Q: The target is the archaeal large ribosomal subunit protein eL30: MADIGKAIRMAVDTGKVEFGAKSALRLARSGEVRLIVVSKNCPKKFKQDIAYYSNLSKTIVYEFDGTSMELGSLCGKPFPVSALNIHDPGNSNVLELVK

The starting design is a 94-residue minibinder: MSELIELLEEMRKALDESPKEFIKLVKKFIKVMKKYAKEDDDEELEMFAEFFENFYNKYKDSGKLSKKVKKDMKEVLKVAIKMFKEYLEDEEDQ

The two are predicted to dock like this:
Amino acid sequence: MADIGKAIRMAVDTGKVEFGAKSALRLARSGEVRLIVVSKNCPKKFKQDIAYYSNLSKTIVYEFDGTSMELGSLCGKPFPVSALNIHDPGNSNVLELVK
Amino acid sequence: MSELIELLEEMRKALDESPKEFIKLVKKFIKVMKKYAKEDDDEELEMFAEFFENFYNKYKDSGKLSKKVKKDMKEVLKVAIKMFKEYLEDEEDQ
């Protein structure tokens, strides 16, 4: 797990991602996403719903051990990220690390 | 939510044309966004409101925005517009 943060950043840099807990909920319902990463302080309402629908759609959800500001910084973004939705990991092994 | 999306589009347009107008719109956007965040008890919206408030306080007395700041703000605005459109679509489904 020491490289999970590095793997997340690689997926953002080389893959295809969407930001936001609202998007995460939509994608959890549809299952049209490979991985949802949530920050530790992602609002409880969103976390519960994302977990519920992701379980039904067989979508993996990973809780990042940090705040939305820390996840944003990890992604190289100047804004808070409460949920990161990974469509394509690009050159990242993140999907192998979260199994 | 359409009000926030309209403000964000005005901000996107102003960003390249008038830093002064952009900053003025940011102040207005913060006020409206805090209203929605409080009414809906939405911590994600609150986090974004705080981001823009910090931006406003840092740049409110600046006559210029650097190329990097403009690039960063373009990405912020793109994400924000997409996020609020999802909120609007959710309202329409109800």

Where do they meet?

A: The binder's third and fourth helices lie against a target loop bearing Lys77, Pro78, Phe79 and Pro80. The site also includes the target's Phe19 on a strand, Lys22, Ser23 and Arg26 on a helix, and a stretch from Asn41 to Phe46. All structures and outcomes here are computed, not measured.

Q: In the binder's third helix, Glu44 hydrogen-bonds to the target's Ser82 and Ala21 backbone, while Phe51 rests on target Pro78, Phe79 and Pro80. What does Glu44Met/Phe51His do?

A: It ranks worse than the start, which remains the working design. The variant has no reliable predicted placement. Removing hydrogen bonds or putting a polar ring on a nonpolar patch could each be responsible.

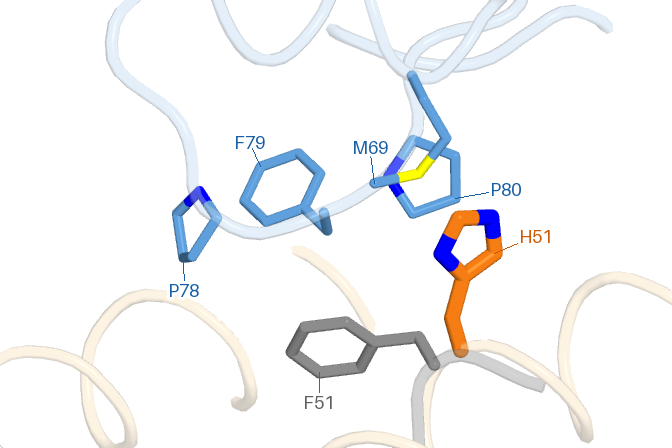
Phe51His, laid onto the earlier design's pose, by target Met69, Pro78, Phe79 and Pro80, with the old side chain gray, the new one orange and target residues blue. In every panel, a dashed line is a polar contact in that particular model; a bond that most other predictions lack is treated as absent in the text.

Q: Glu6, in the first helix, has no lasting target contact, and Val79, in the fourth, touches the target's Phe19 and Phe79. What about Glu6Lys/Val79His?

A: This ranks far better and becomes the working design. Lys6 makes no steady contact, while His79 meets both phenylalanines. Binder Glu44, Phe51 and Glu75 gain target Phe46, Met69 and Pro78 respectively, though Glu44's Ala21 bond and binder Phe48's contact with target Phe79 disappear. A flat ring may suit the aromatic pair, but neither swap is tested alone.

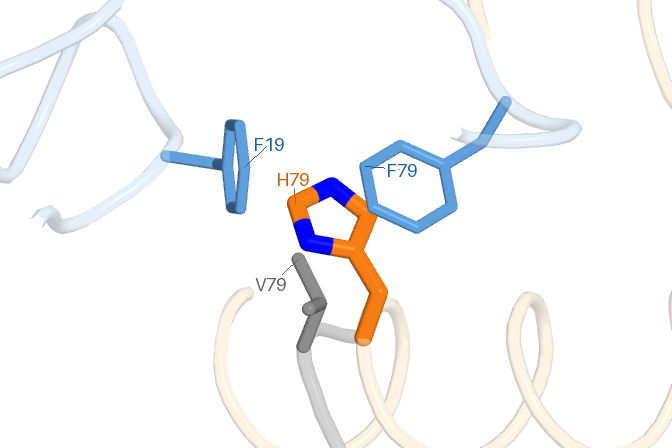
Val79His beside target Phe19 and Phe79.

Q: Further along the fourth helix, Tyr87 leans on the target's Lys22. How does Tyr87Ser fare?

A: It ranks worse. Ser87 hardly reaches the lysine. Binder Asp42 gains a salt bridge to that residue, but binder Asp90 stops packing against it. Serine is probably too short to cover the lysine's hydrocarbon stem.

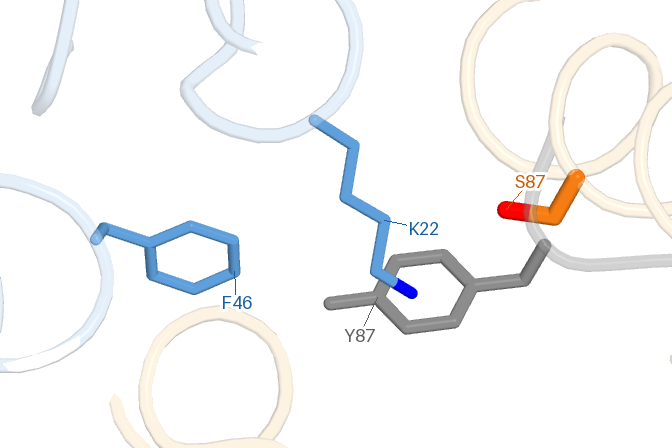
Tyr87Ser near target Lys22 and Phe46.

Q: And replacing the same Lys22-facing tyrosine through Tyr87Arg?

A: That ranks better and is carried forward. Arg87 keeps the contact, and binder Glu44 now packs against target Ala21 and regains the bond to its backbone. A long side chain may lie along the lysine while holding its charge away. The serine variant shows the same Glu44 gains, so they cannot be the whole explanation.

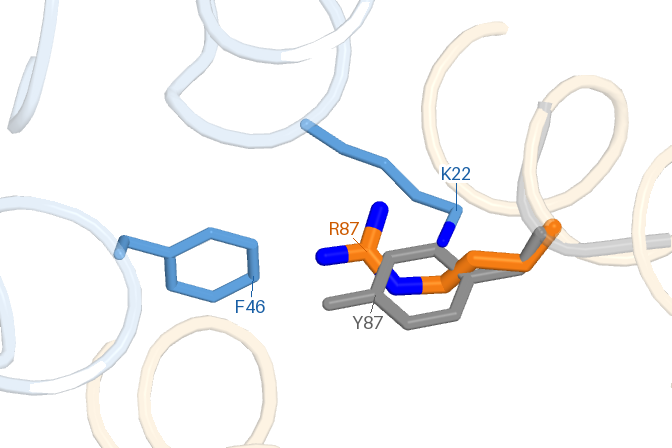
Tyr87Arg near target Lys22 and Phe46.

Q: Val76, in the fourth helix, sits against target Pro78 and Phe79. What follows from Val76Thr?

A: The ranking is about level, so valine stays. Thr76 keeps the phenylalanine contact but not the proline one. Its similar size and branched shape probably make it an adequate substitute.

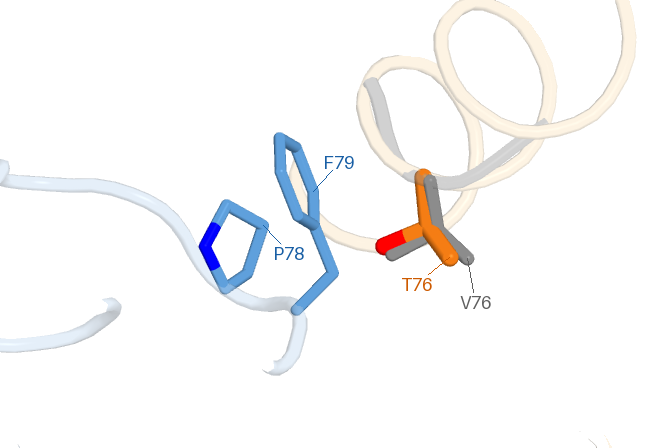
Val76Thr beside target Pro78 and Phe79.

Q: Its neighbor Glu75 forms a salt bridge with target Lys77 and touches Pro78. What about Glu75Met?

A: It ranks about the same and is not kept. Met75 still touches the proline, while the salt bridge goes, as does binder Glu44's bond to target Ser82. The charge pair seems to add little, perhaps because water competes for it.

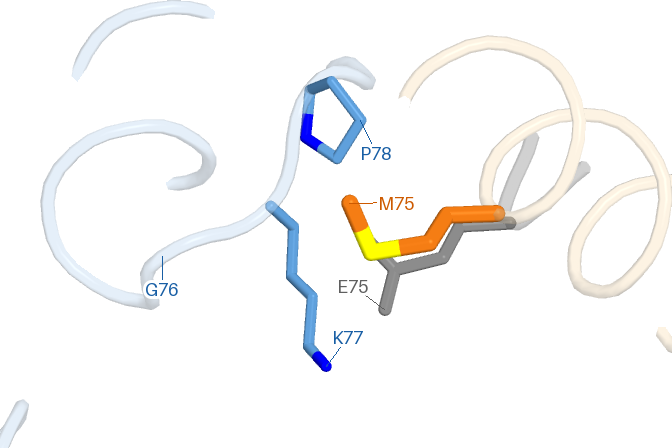
Glu75Met beside target Gly76, Lys77 and Pro78.

Q: A turn earlier, Asp72 also touches target Pro78. How does Asp72Val compare?

A: The variant ranks worse. Val72 still meets the proline, but binder Val76 loses target Phe79, and binder His79 loses target Phe19. The branched side chain may shift the helix and loosen the packing further along.

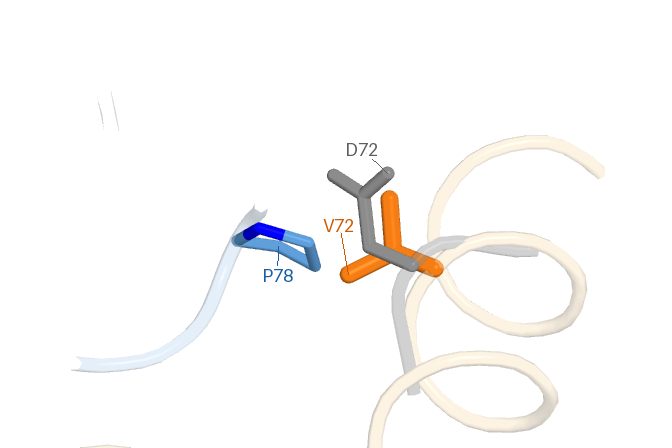
Asp72Val beside target Pro78.

Q: Arg87 lies along the target's Lys22. What happens with Arg87Gln?

A: It ranks far worse. Gln87 still touches the lysine, but binder Glu86 loses its contacts with target Lys22 and Ser23 and sits near the like-charged target Glu18. A shorter, neutral side chain may seat this end of the helix differently, though the contacts do not fully explain so large a drop.

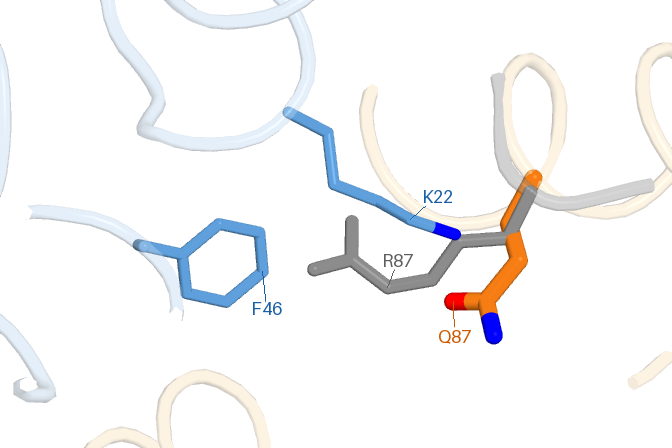
Arg87Gln near target Lys22 and Phe46.

Q: Glu86 itself packs against target Lys22 and Ser23, hydrogen-bonds to that serine and pairs with Arg26. What does Glu86Gly do?

A: The ranking hardly moves, and glutamate stays. Gly86 has no steady contact, binder Asp90 loses its packing and salt bridge with target Lys22, and binder Arg87's charge lies near that lysine's. These polar links appear dispensable, which also makes their loss a weak explanation for the glutamine result.

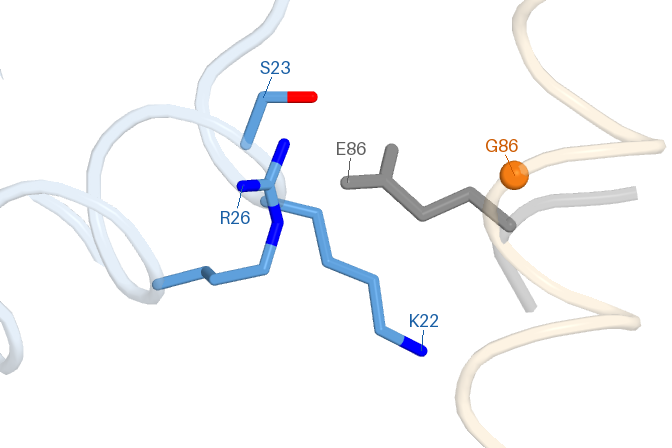
Glu86Gly near target Lys22, Ser23 and Arg26.

Q: In the third helix, Met47 rests on target Pro43. What about Met47Asn?

A: That one ranks far worse. Asn47 only grazes the proline, and binder Glu44 loses its bond to target Ser82. Since that bond also vanishes harmlessly with Glu75Met, the likelier cause is trading a long nonpolar side chain for a short polar one.

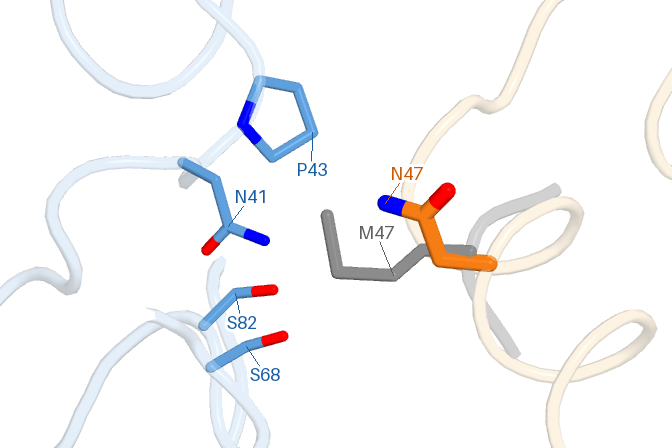
Met47Asn among target Asn41, Pro43, Ser68 and Ser82.

Q: Asp72 touches target Pro78, and His79 touches target Phe19 and Phe79. How does Asp72Trp/His79Tyr fare?

A: The pair ranks worse. Both new rings keep those partners, and only the bond from binder Glu44 to target Ser82 is lost. Extra bulk may fit less comfortably, but the contacts do not explain the decline or single out either swap.

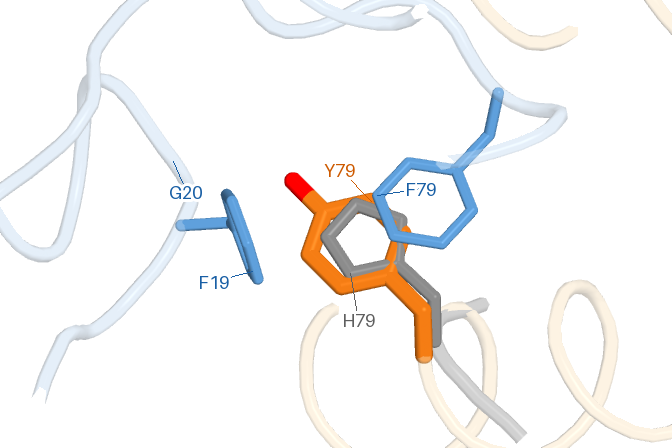
His79Tyr beside target Phe19, Gly20 and Phe79.

Q: Phe51 spans target Met69, Pro78, Phe79 and Pro80, and Val76 shares Pro78 and Phe79. What comes of Phe51Pro/Val76Ala?

A: It ranks far worse. Pro51 keeps only target Pro80 and Ala76 scarcely reaches its partners, although binder Phe48 picks up target Phe79. Both swaps remove nonpolar surface, and proline may also distort the third helix, so the cost cannot be divided between them.

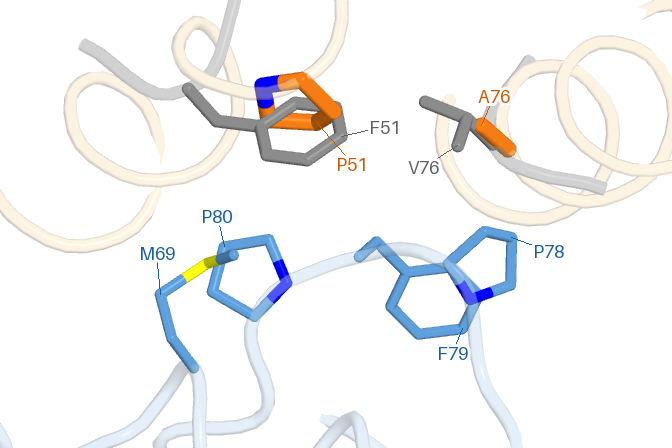
Phe51Pro/Val76Ala around target Met69, Pro78, Phe79 and Pro80.

Q: With His79 on the target's Phe19 and Phe79, and Arg87 on its Lys22, what about His79Asn/Arg87Tyr?

A: Together they rank far worse. Asn79 retains target Phe79 but loses Phe19, while Tyr87 still touches the lysine. Tyrosine already trails arginine at 87, so it probably accounts for some of the drop. Losing the ring at 79 may add to it.

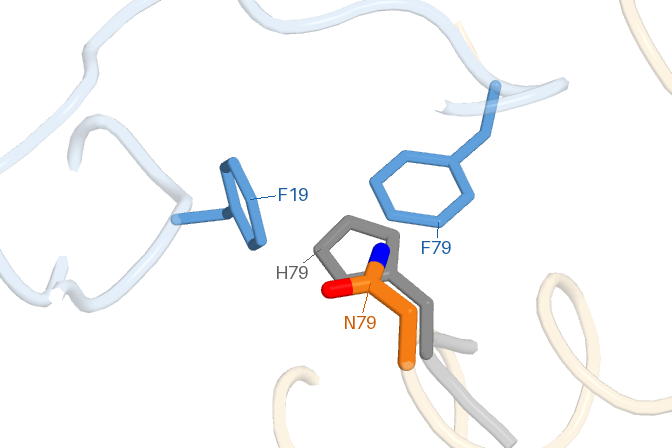
His79Asn beside target Phe19 and Phe79.

Q: Back at Val76, against target Pro78 and Phe79, what does Val76Phe do?

A: The result ranks far worse, and the prediction no longer settles on a dependable binding position. Given that threonine is tolerated, the space probably fits a small branched side chain and cannot take a phenyl ring.

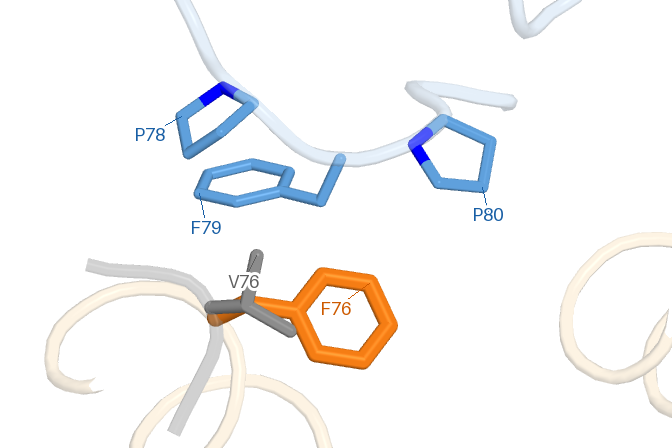
Val76Phe near target Pro78, Phe79 and Pro80.

Q: How about Phe51Leu, at the ring covering target Met69, Pro78, Phe79 and Pro80?

A: Leucine ranks worse. It keeps only target Phe79, which binder Phe48 now also touches, and binder Glu44 and Glu86 each lose a hydrogen bond. Being nonpolar seems insufficient here: the patch probably needs the breadth of the ring.

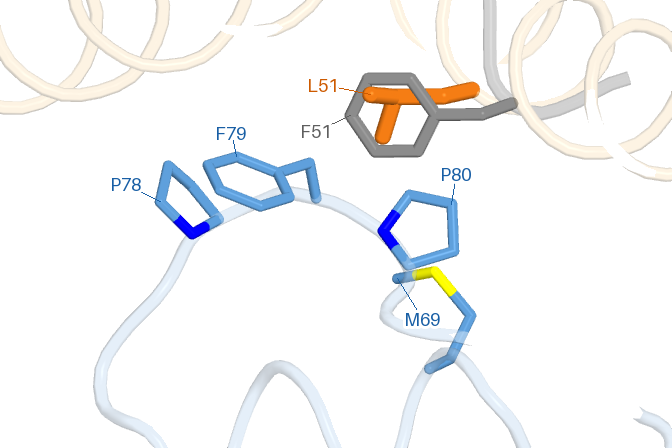
Phe51Leu beside target Met69, Pro78, Phe79 and Pro80.

Q: Glu43, at the start of the third helix, touches target Pro43. What happens with Glu43Gly?

A: It ranks better and joins the working design. Gly43 just brushes target Pro43 and Phe46. Binder Asp42 gains target Phe46 and binder Met47 gains target Ser68, while Glu44's bond to target Ser82 goes. Removing the side chain may let this end of the helix settle closer.

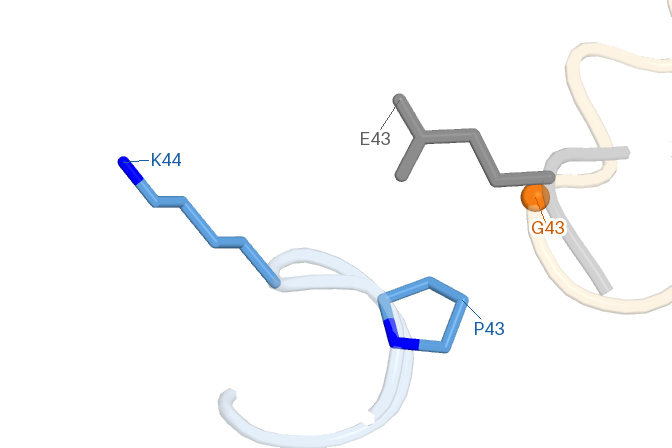
Glu43Gly near target Pro43 and Lys44.

Q: Asp40, in the second helix, has no steady contact with the target. What about Asp40Tyr?

A: There is no real change in rank, so aspartate stays. Tyr40 finds no lasting partner either, and is presumably too far away for its ring to matter.

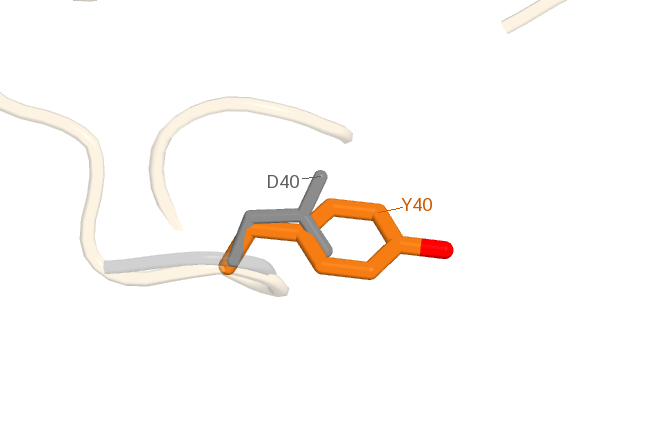
Asp40Tyr, with no target residue near enough to draw.

Q: Ser62 sits in a binder loop, also without a regular target partner. And Ser62Lys?

A: It ranks much the same and is left out. Lys62 stays clear of the target, so the added charge probably just faces water.

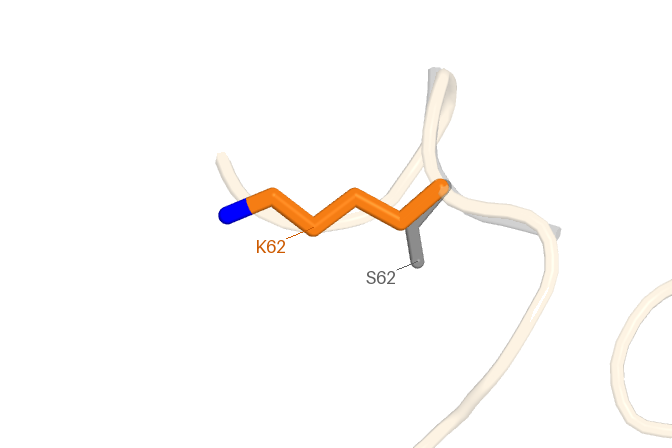
Ser62Lys, with no target residue close enough to show.

Q: Phe51 still covers target Met69, Pro78, Phe79 and Pro80, with Val76 on Pro78 and Phe79. How does Phe51Met/Val76Ser compare?

A: This combination ranks worse. Met51 keeps only target Phe79 and Pro80, and Ser76 makes faint contact. Binder Lys82 gains hydrogen bonds to target Ser23 and the Phe19 backbone, while binder Met47 loses target Ser68. The new bonds apparently cannot offset thinner packing, though neither swap is isolated.

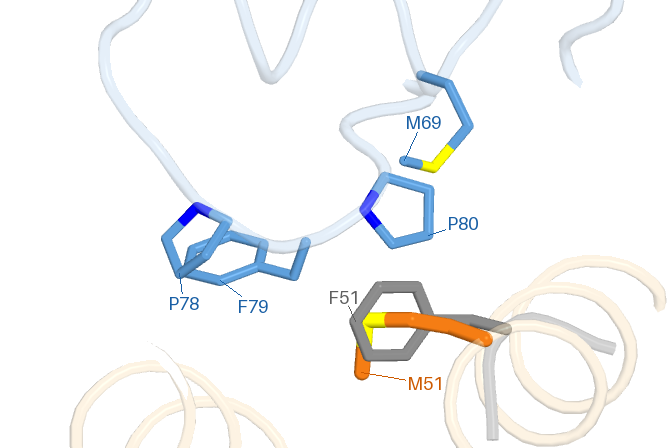
Phe51Met beside target Met69, Pro78, Phe79 and Pro80.

Q: Which design comes out best overall?

A: The one carrying Glu6Lys/Glu43Gly/Val79His/Tyr87Arg, which ranks far better than the start and has a confidently predicted interface.

Its sequence is: MSELIKLLEEMRKALDESPKEFIKLVKKFIKVMKKYAKEDDDGELEMFAEFFENFYNKYKDSGKLSKKVKKDMKEVLKHAIKMFKERLEDEEDQ

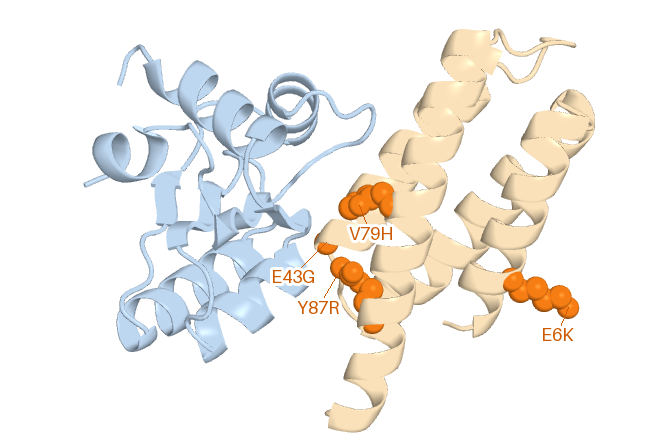
The whole final complex, with the target pale blue, the binder pale orange and side chains that differ from the start as orange spheres.

Q: What does this target want from a binder?

A: The predictions favor close nonpolar packing around the target's Pro78, Phe79 and Pro80, with a broad phenylalanine ring at binder position 51 and a small branched residue, valine or threonine, at 76. They favor methionine at 47, against target Pro43, and glycine over glutamate at 43. Arginine is the best residue tried at 87, along target Lys22. Histidine at 79, against target Phe19 and Phe79, belongs to the favored design, though its contribution is never separated from that of Lys6. Binder Glu44 bonds to the target backbone, but is never swapped alone.

The salt bridges from binder positions 75 and 86 appear to matter little for predicted binding, as do the swaps at 40 and 62. The predictions argue against a large ring at 76, valine in place of aspartate at 72, smaller side chains at 51, and shorter polar ones at 47 or 87.